# Substitutions in a minibinder against a TfoX N-terminal domain protein

The target is a TfoX N-terminal domain-containing protein from Bacteroidota.

Target sequence: MSYNQRLADRVRELLEDRDDVTEKAMFSGICFMVDEKMCICVTSTGLLCRVGASKAEEKLENTNCRQMINNGRTMKDFVYVDDTDVEKQQELRYWLSLCLEFNPLAKSSKKKK

Starting minibinder: QSIMDMSPEGLIKLFKSDEKLRSAFKNSKTVEEFGKKISKELEKMGLSEDGFVAYNLFLIELFKAKLKAEAANQ

In silico complex, binder last:
């Protein structure tokens, strides 16, 4: 696998106290699912953060993140954050906290009981 | 079935079965070009939001690996 394994380990550490986290391995990415919903993904160069459309718009105006523009509609909740922008664990924890805050509101890709 | 339930091997088989995605993969020169082409094709599949994001990420990372391998051989 060619995703940023060190970044993935750092995310995993921040989520280790939860019992509702699973990992979905992609070819060279890993998606952390929380409560059966996509929460945060680690790619080869950074993070894809599911923060919700309102927070995404805010962060696009005041930080170095980018909207992932593939068909606007399905990507409005997500922002891409370069790994160089989360080198400090405090920075990573902040971005993850935004994802976890949104996660209860996220649409489920797969229902469970 | 759902993209979210498929193994990486299953996603590769799905990708290989799609002539337009394979053509985009073969013929695109940049990640941006590839991303635009596959986004158009994935919209036609009627995927869930998570399924779209997951398959999109899978294909993009596969393409990045192709470009990295080509650069290493130069």
């Amino acid at each position: 696998m060619s995703y940023n394994q060190r970044l993935a380990d750092r995310v995993r550490e921040l989520l280790e106290d939860r019992d509702d986290v699973t990992e979905k391995a992609m070819f060279s990415g890993i998606c952390f699912m929380v409560d059966e919903k996509m929460c945060i993904c680690v790619t080869s160069t950074g993070l894809l953060c599911r923060v919700g459309a309102s927070k995404a718009e805010e962060k696009l105006e005041n930080t170095n993140c980018r909207q992932m523009i593939n068909n606007g509609r399905t990507m409005k909740d997500f922002v891409y954050v370069d790994d160089t922008d989360v080198e400090k664990q405090q920075e990573l924890r902040y971005w993850l906290s935004l994802c976890l805050e949104f996660n209860p509101l996220a649409k489920s890709s797969k229902k469970k009981k | 079935q759902s993209i979210m339930d498929m193994s990486p091997e299953g996603l590769i088989k799905l990708f290989k079965s799609d002539e337009k995605l394979r053509s985009a993969f073969k013929n695109s020169k940049t990640v941006e070009e590839f991303g635009k082409k596959i986004s158009k094709e994935l919209e036609k599949m009627g995927l869930s939001e998570d399924g779209f994001v997951a398959y999109n990420l899978f294909l993009i990372e596969l393409f990045k690996a192709k470009l990295k391998a080509e650069a290493a051989n130069q």

All structures and binding effects here are model predictions, and experiments might show otherwise.

## A54F and L62M

What do A54F and L62M do to the starting binder? Predicted affinity rises, and this mutant becomes the current lead. On binder helix 4, A54 only grazes target M26 and M38, whereas F54 packs against both, plus K24, A25 and C31. Position 62 meets target F27 either way, so the ring filling a largely nonpolar patch is the likelier cause.

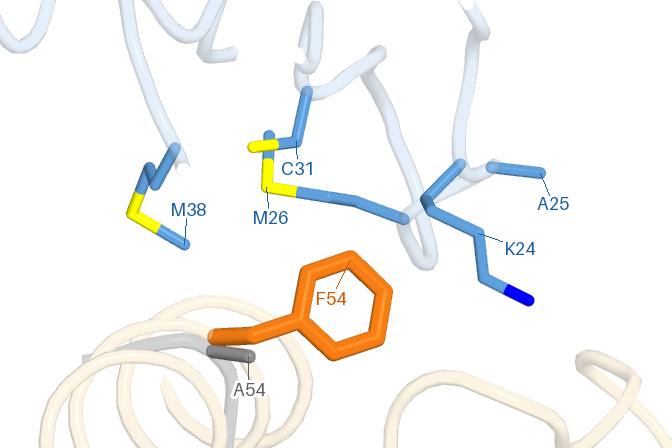
A54F beside target K24, A25, M26, C31 and M38, with the old side chain gray, the new one orange and target residues blue. Dashes in these pictures mark polar contacts in a single prediction; only those that persist from model to model count as bonds in the text.

## S48T and N56F

How does adding S48T and N56F fare? The calculation favors the pair, and both carry forward. Binder position 56 trades a hydrogen bond to target N70 for packing against M68, I69 and M75, greasy partners suited to phenylalanine. Loop position 48 stays at the interface's edge, though its share is not isolated.

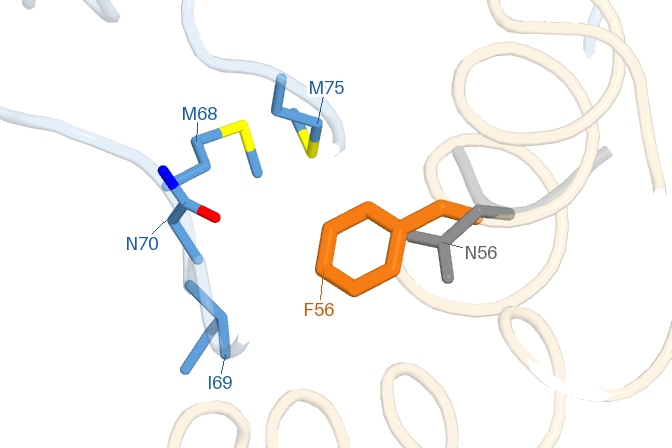
N56F with target M68, I69, N70 and M75.

## E61H and M62Y

What follows from E61H and M62Y on helix 4? Predicted affinity falls far below the current lead's. Binder H61 stays against target F27 and S28 but lacks glutamate's hydrogen bond to S44, while binder Y62 leaves target F27. Binder F54 also loses packing, suggesting that the helix sits differently.

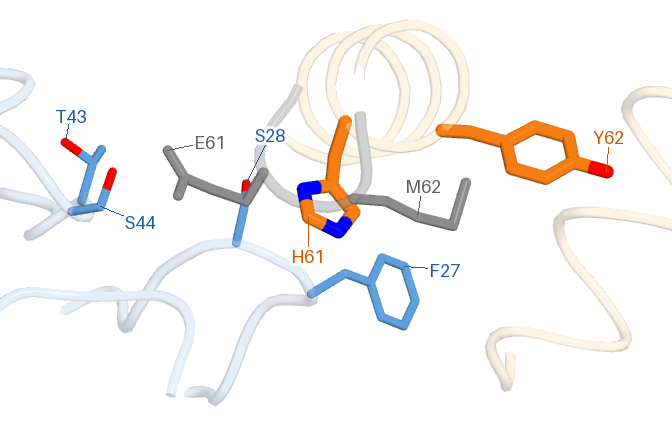
E61H and M62Y near target F27, S28 and S44.

## E43G and E61L

Does removing two acidic side chains through E43G and E61L help? The mutant is far inferior by the score. Binder L61 rests against target F27, S28 and T43 without bonding to S44. Position 43 has little contact to lose, but glycine may destabilize binder helix 3, so either substitution could be responsible.

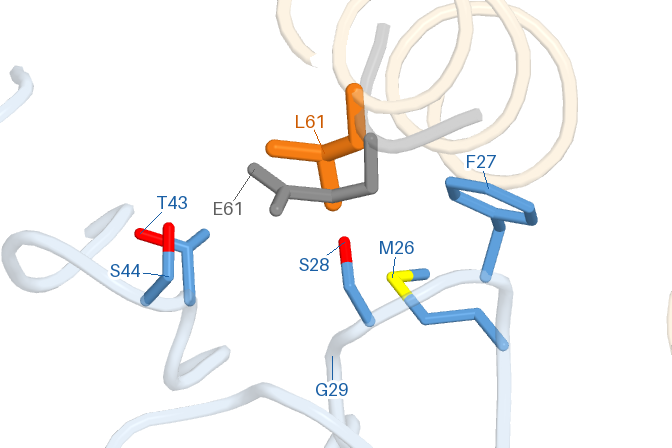
E61L among target F27, S28, T43 and S44.

## F58L and M62R

What about F58L with M62R? Predicted affinity is much lower, and no reliable bound arrangement emerges. In the current lead, F58 covers target M26 and F27, and binder M62 also meets F27. A smaller side chain and a charged one plausibly suit that hydrophobic surface poorly.

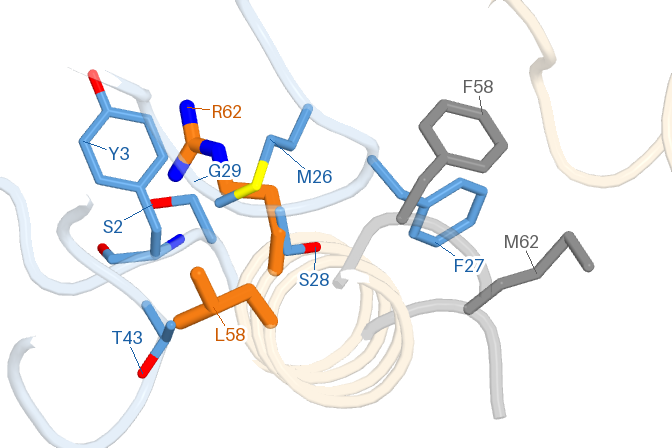
F58L and M62R laid onto the earlier design's pose, near target M26, F27 and S28.

## K36A and E61D

How do the shorter side chains of K36A and E61D compare? They are disfavored by the calculation. On helix 3, binder A36 only brushes target I69, where lysine packs. Binder D61 keeps the charge but not the bond to target S44, and binder K64 loses its bond to target T45. These losses may add up, with nothing to offset them.

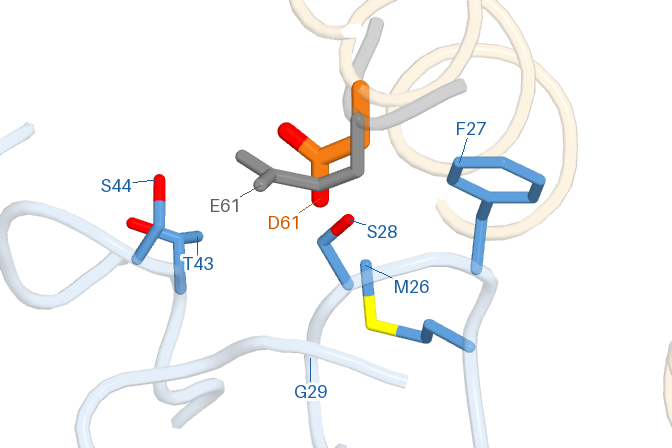
E61D beside target F27, S28 and S44.

## M4W and V53F

Is added bulk from M4W and V53F useful? Predicted affinity falls sharply. Binder loop residue W4 reaches target M38, but binder positions 53 and 54 both lose it, and the salt bridge from binder E49 to target R50 disappears. Despite some new contacts, the larger rings appear to displace well-placed neighbors.

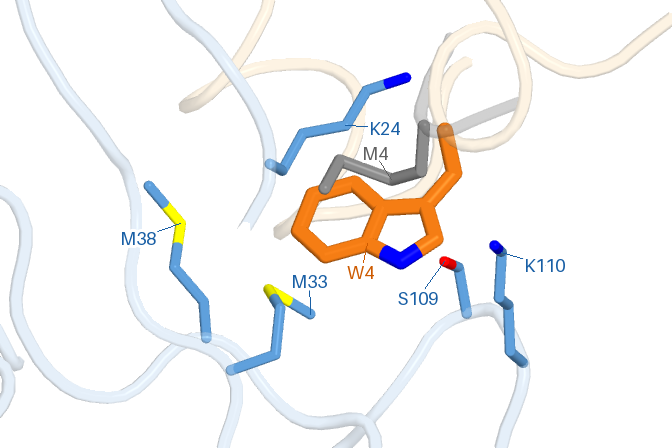
M4W with target K24, M33 and M38.

## T48S and L57D

What happens with T48S and L57D? The combination is computed to be unfavorable. Binder L57 lies against target M26, C41, L48 and M68; aspartate keeps only M26 of these and hydrogen-bonds to target F27 and S28. Binder S48 settles against target S109, while binder F54 loses packing. The new bonds probably cannot repay putting a charge in nonpolar surroundings.

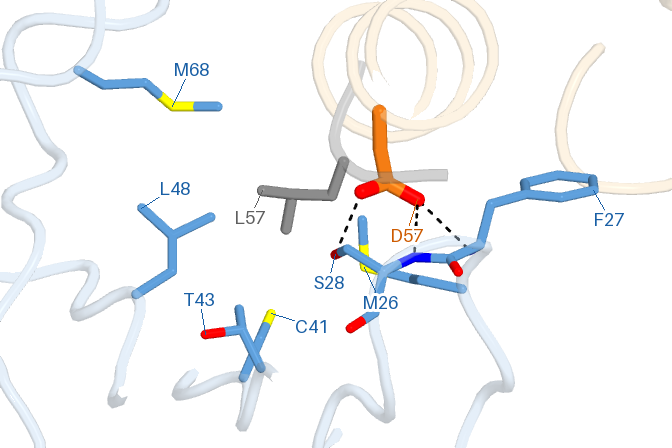
L57D amid target M26, F27, S28, C41, L48 and M68.

## L11K and T48S

Where does pairing L11K with T48S lead? Predicted affinity is lower. Position 11, on binder helix 1, has no lasting target contact before or after, and position 48 remains marginal. Target K24 exchanges a backbone hydrogen bond with binder M4 for a salt bridge with binder D5. The contacts do not clearly explain the result.

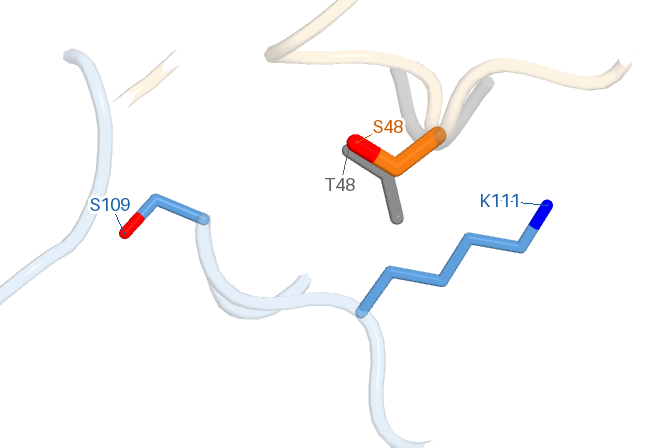
T48S near target S109 and K111.

## K36Q and K68A

Do the lysine replacements K36Q and K68A matter? Predicted affinity is about unchanged, so the current lead stays. Binder Q36 skims target I69 and N70 instead of packing against I69, and binder A68 gives up a faint contact with target M1. Neither lysine seems essential.

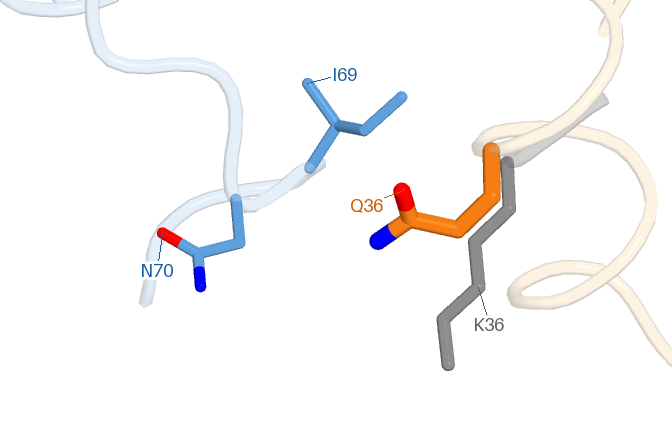
K36Q beside target I69 and N70.

## P8D and F54Q

What is the effect of P8D with F54Q? The calculation strongly disfavors it. Binder D8 makes only light contact around target M26, while binder Q54 keeps target K24 but loses A25, M26, C31 and M38. A polar amide is probably a poor substitute for the ring on this sulfur-rich patch.

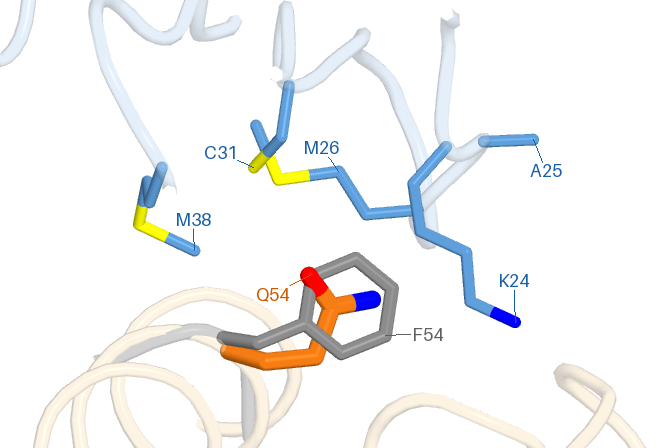
F54Q with target K24, A25, M26, C31 and M38.

## L11Y and T48S

How does L11Y perform alongside T48S? This mutant is inferior by the score. Binder Y11 gains packing and a hydrogen bond with target K24, and binder S48 rests on target S109, so the contacts do not account for the decline. Every mutant so far that restores S48 fares worse, hinting that threonine matters, although each carries another substitution.

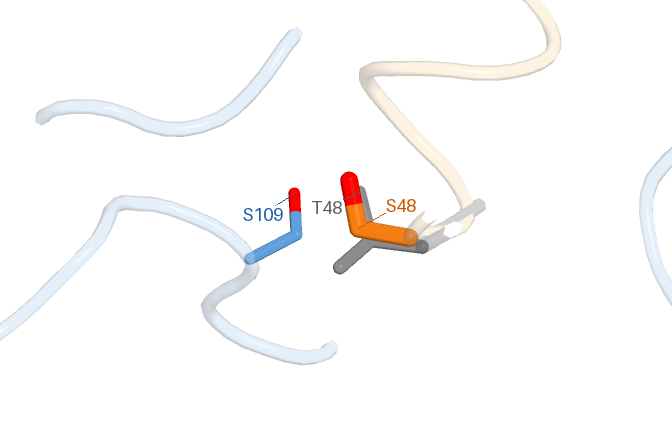
T48S next to target S109.

## D50L, V53L, F54M and F58I

What if helix 4 takes D50L, V53L, F54M and F58I together? Predicted affinity falls steeply, and the binder cannot be placed with confidence. Leucine cannot reproduce binder D50's salt bridge to target R50 or its hydrogen bond to the target M38 backbone. Both rings on target M26 also go. Hydrophobicity alone seems insufficient, though the individual costs are unknown.

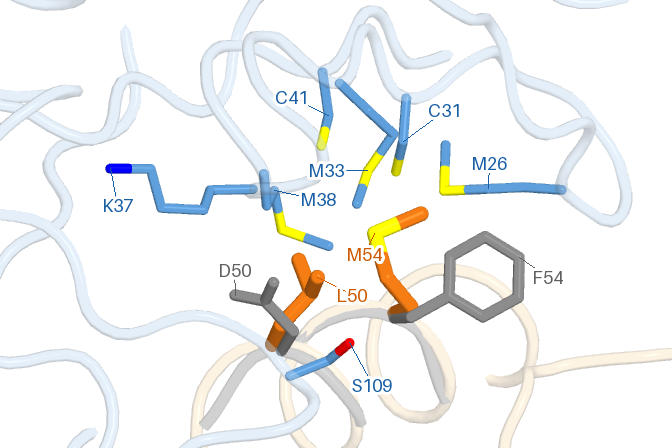
D50L and F54M laid onto the earlier design's pose, near target M26, C31, M38 and S109.

## P8D, L11R, I60N and E61Y

What comes of combining P8D, L11R, I60N and E61Y? Predicted affinity is higher, and all four enter the current lead. Helix 1 now engages the target backbone: binder D8 hydrogen-bonds to target F27, and binder R11 to target A25. Carboxylates suit backbone NH groups, as arginine suits carbonyls.

Binder Y61 loses the bond to target S44 but touches S2 as well as F27 and S28, so that bond is dispensable here. Binder position 60 remains without stable contact. The helix 1 bonds are a plausible source of the gain, but no substitution is tested alone.

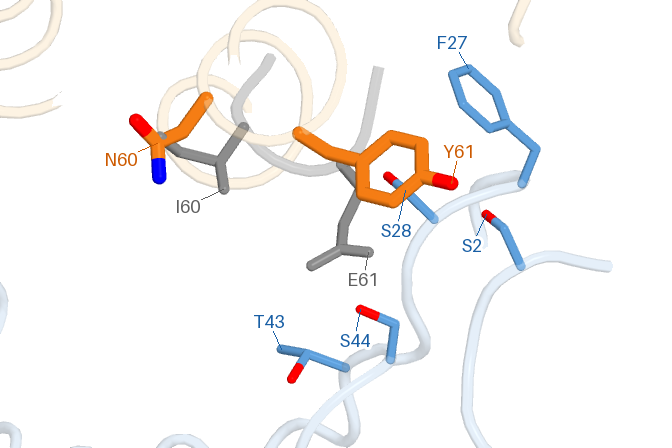
E61Y and I60N with target S2, F27, S28 and S44.

## E32L and G35D

How does helix 3 respond to E32L and G35D? The pair is computed to be highly unfavorable, leaving the binding geometry uncertain. In the current lead, E32 lies against target N70 and binder G35 just reaches target N71. Aspartate might crowd a space that fits glycine, while leucine removes a polar partner for this target loop.

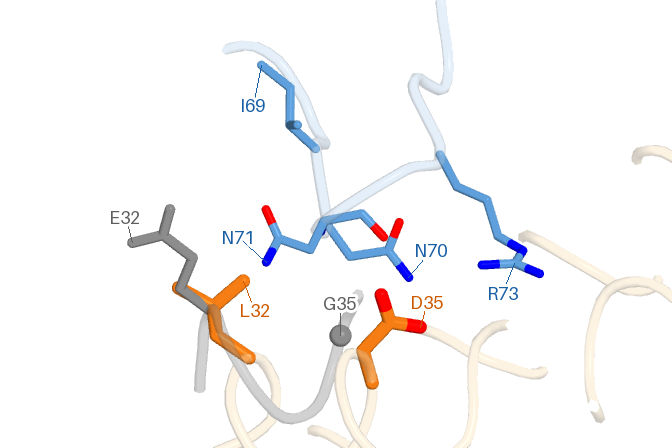
G35D and E32L near target I69, N70, N71 and R73.

## M4W and F54V

What results from enlarging one side chain and shrinking another with M4W and F54V? Predicted affinity is far lower. Binder W4 adds contact with target M38, but binder V54 retains only target M26, and binder R11 loses its bond to target A25. Valine seems too short to fill the patch, and tryptophan does not compensate.

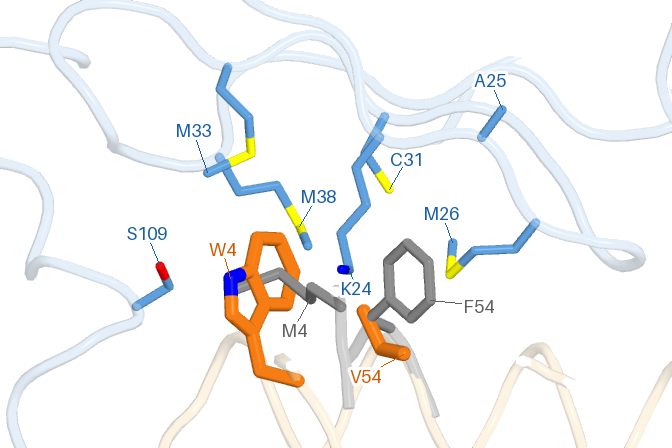
M4W and F54V among target K24, M26, C31, M33 and M38.

## K36S and F58N

Do K36S and F58N suit the interface? By the score, the mutant is greatly inferior. Binder S36 touches target N71, and binder N58 makes a backbone hydrogen bond to target S28. However, the ring's packing against target M26 and F27 vanishes, as does binder R11's bond. Losing that hydrophobic cover is the likelier cost.

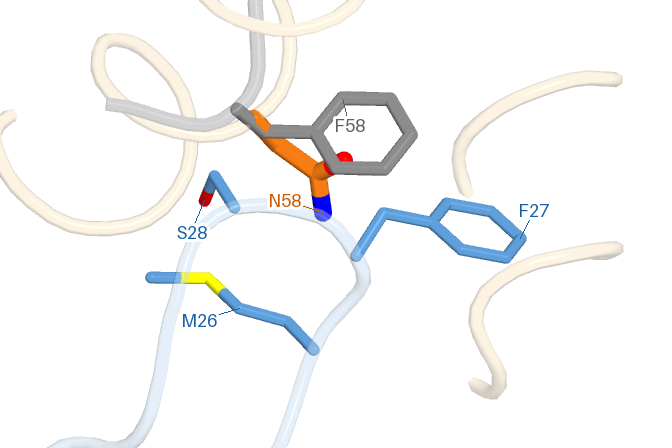
F58N beside target M26, F27 and S28.

## M4Q, D8G, E43P and D50E

What do M4Q, D8G, E43P and D50E produce? Predicted affinity falls a long way, with no dependable model of the complex. Binder G8 lacks the side chain that bonds to target F27, and binder Q4 is a more polar partner for target M33. Proline may distort helix 3, and binder E50 may be too long for aspartate's network. Any of these could contribute.

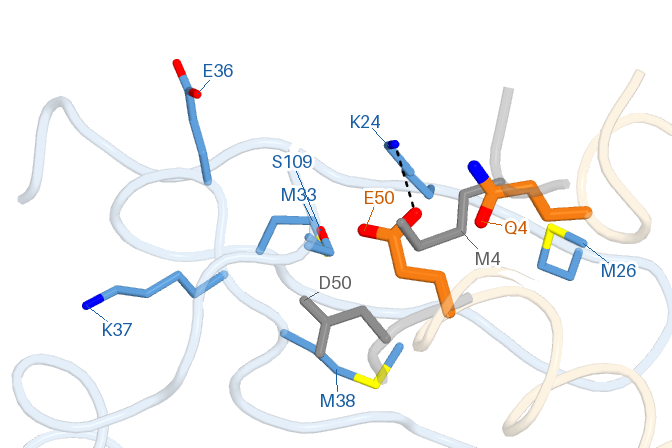
D50E and M4Q near target K24, M33, M38 and S109.

## What the target wants from a binder

The best design carries P8D, L11R, S48T, A54F, N56F, I60N, E61Y and L62M. Its predicted affinity is far higher than the starting binder's, and its interface is modelled with confidence.

Final sequence: QSIMDMSDEGRIKLFKSDEKLRSAFKNSKTVEEFGKKISKELEKMGLTEDGFVFYFLFLNYMFKAKLKAEAANQ

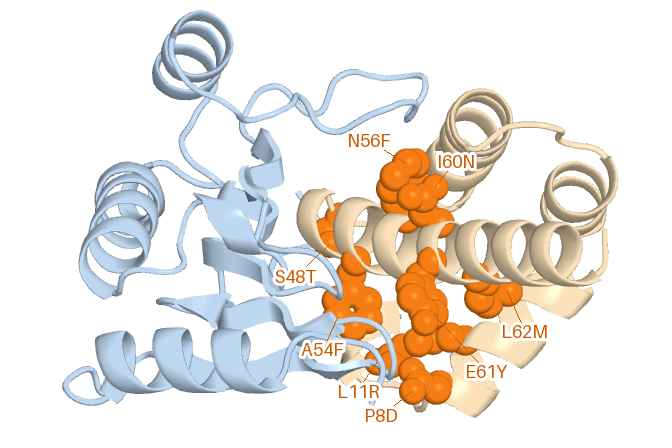
The final complex, with the target pale blue, the binder pale orange and side chains that differ from the start as orange spheres.

The predictions favor a hydrophobic face on binder helix 4: F54 against target M26, C31 and M38, F58 over target M26 and F27, and F56 on target M68. Aliphatic V53 and L57 complete that face, and tyrosine is accommodated at 61.

They also favor precisely placed polar groups around it. Binder E49 and D50 pair with target R50, binder D50 bonds to the target M38 backbone, and binder D8 and R11 reach the target backbone at F27 and A25. Threonine appears preferable to serine at binder position 48.

The calculations argue against smaller or polar replacements at binder positions 54 and 58, charge at 57, extra bulk at 4 and 53, and substitutions likely to disturb helix 3. Because all substitutions come in groups, these preferences are inferences, but new hydrogen bonds repeatedly fail to make up for lost hydrophobic packing at 57 and 58.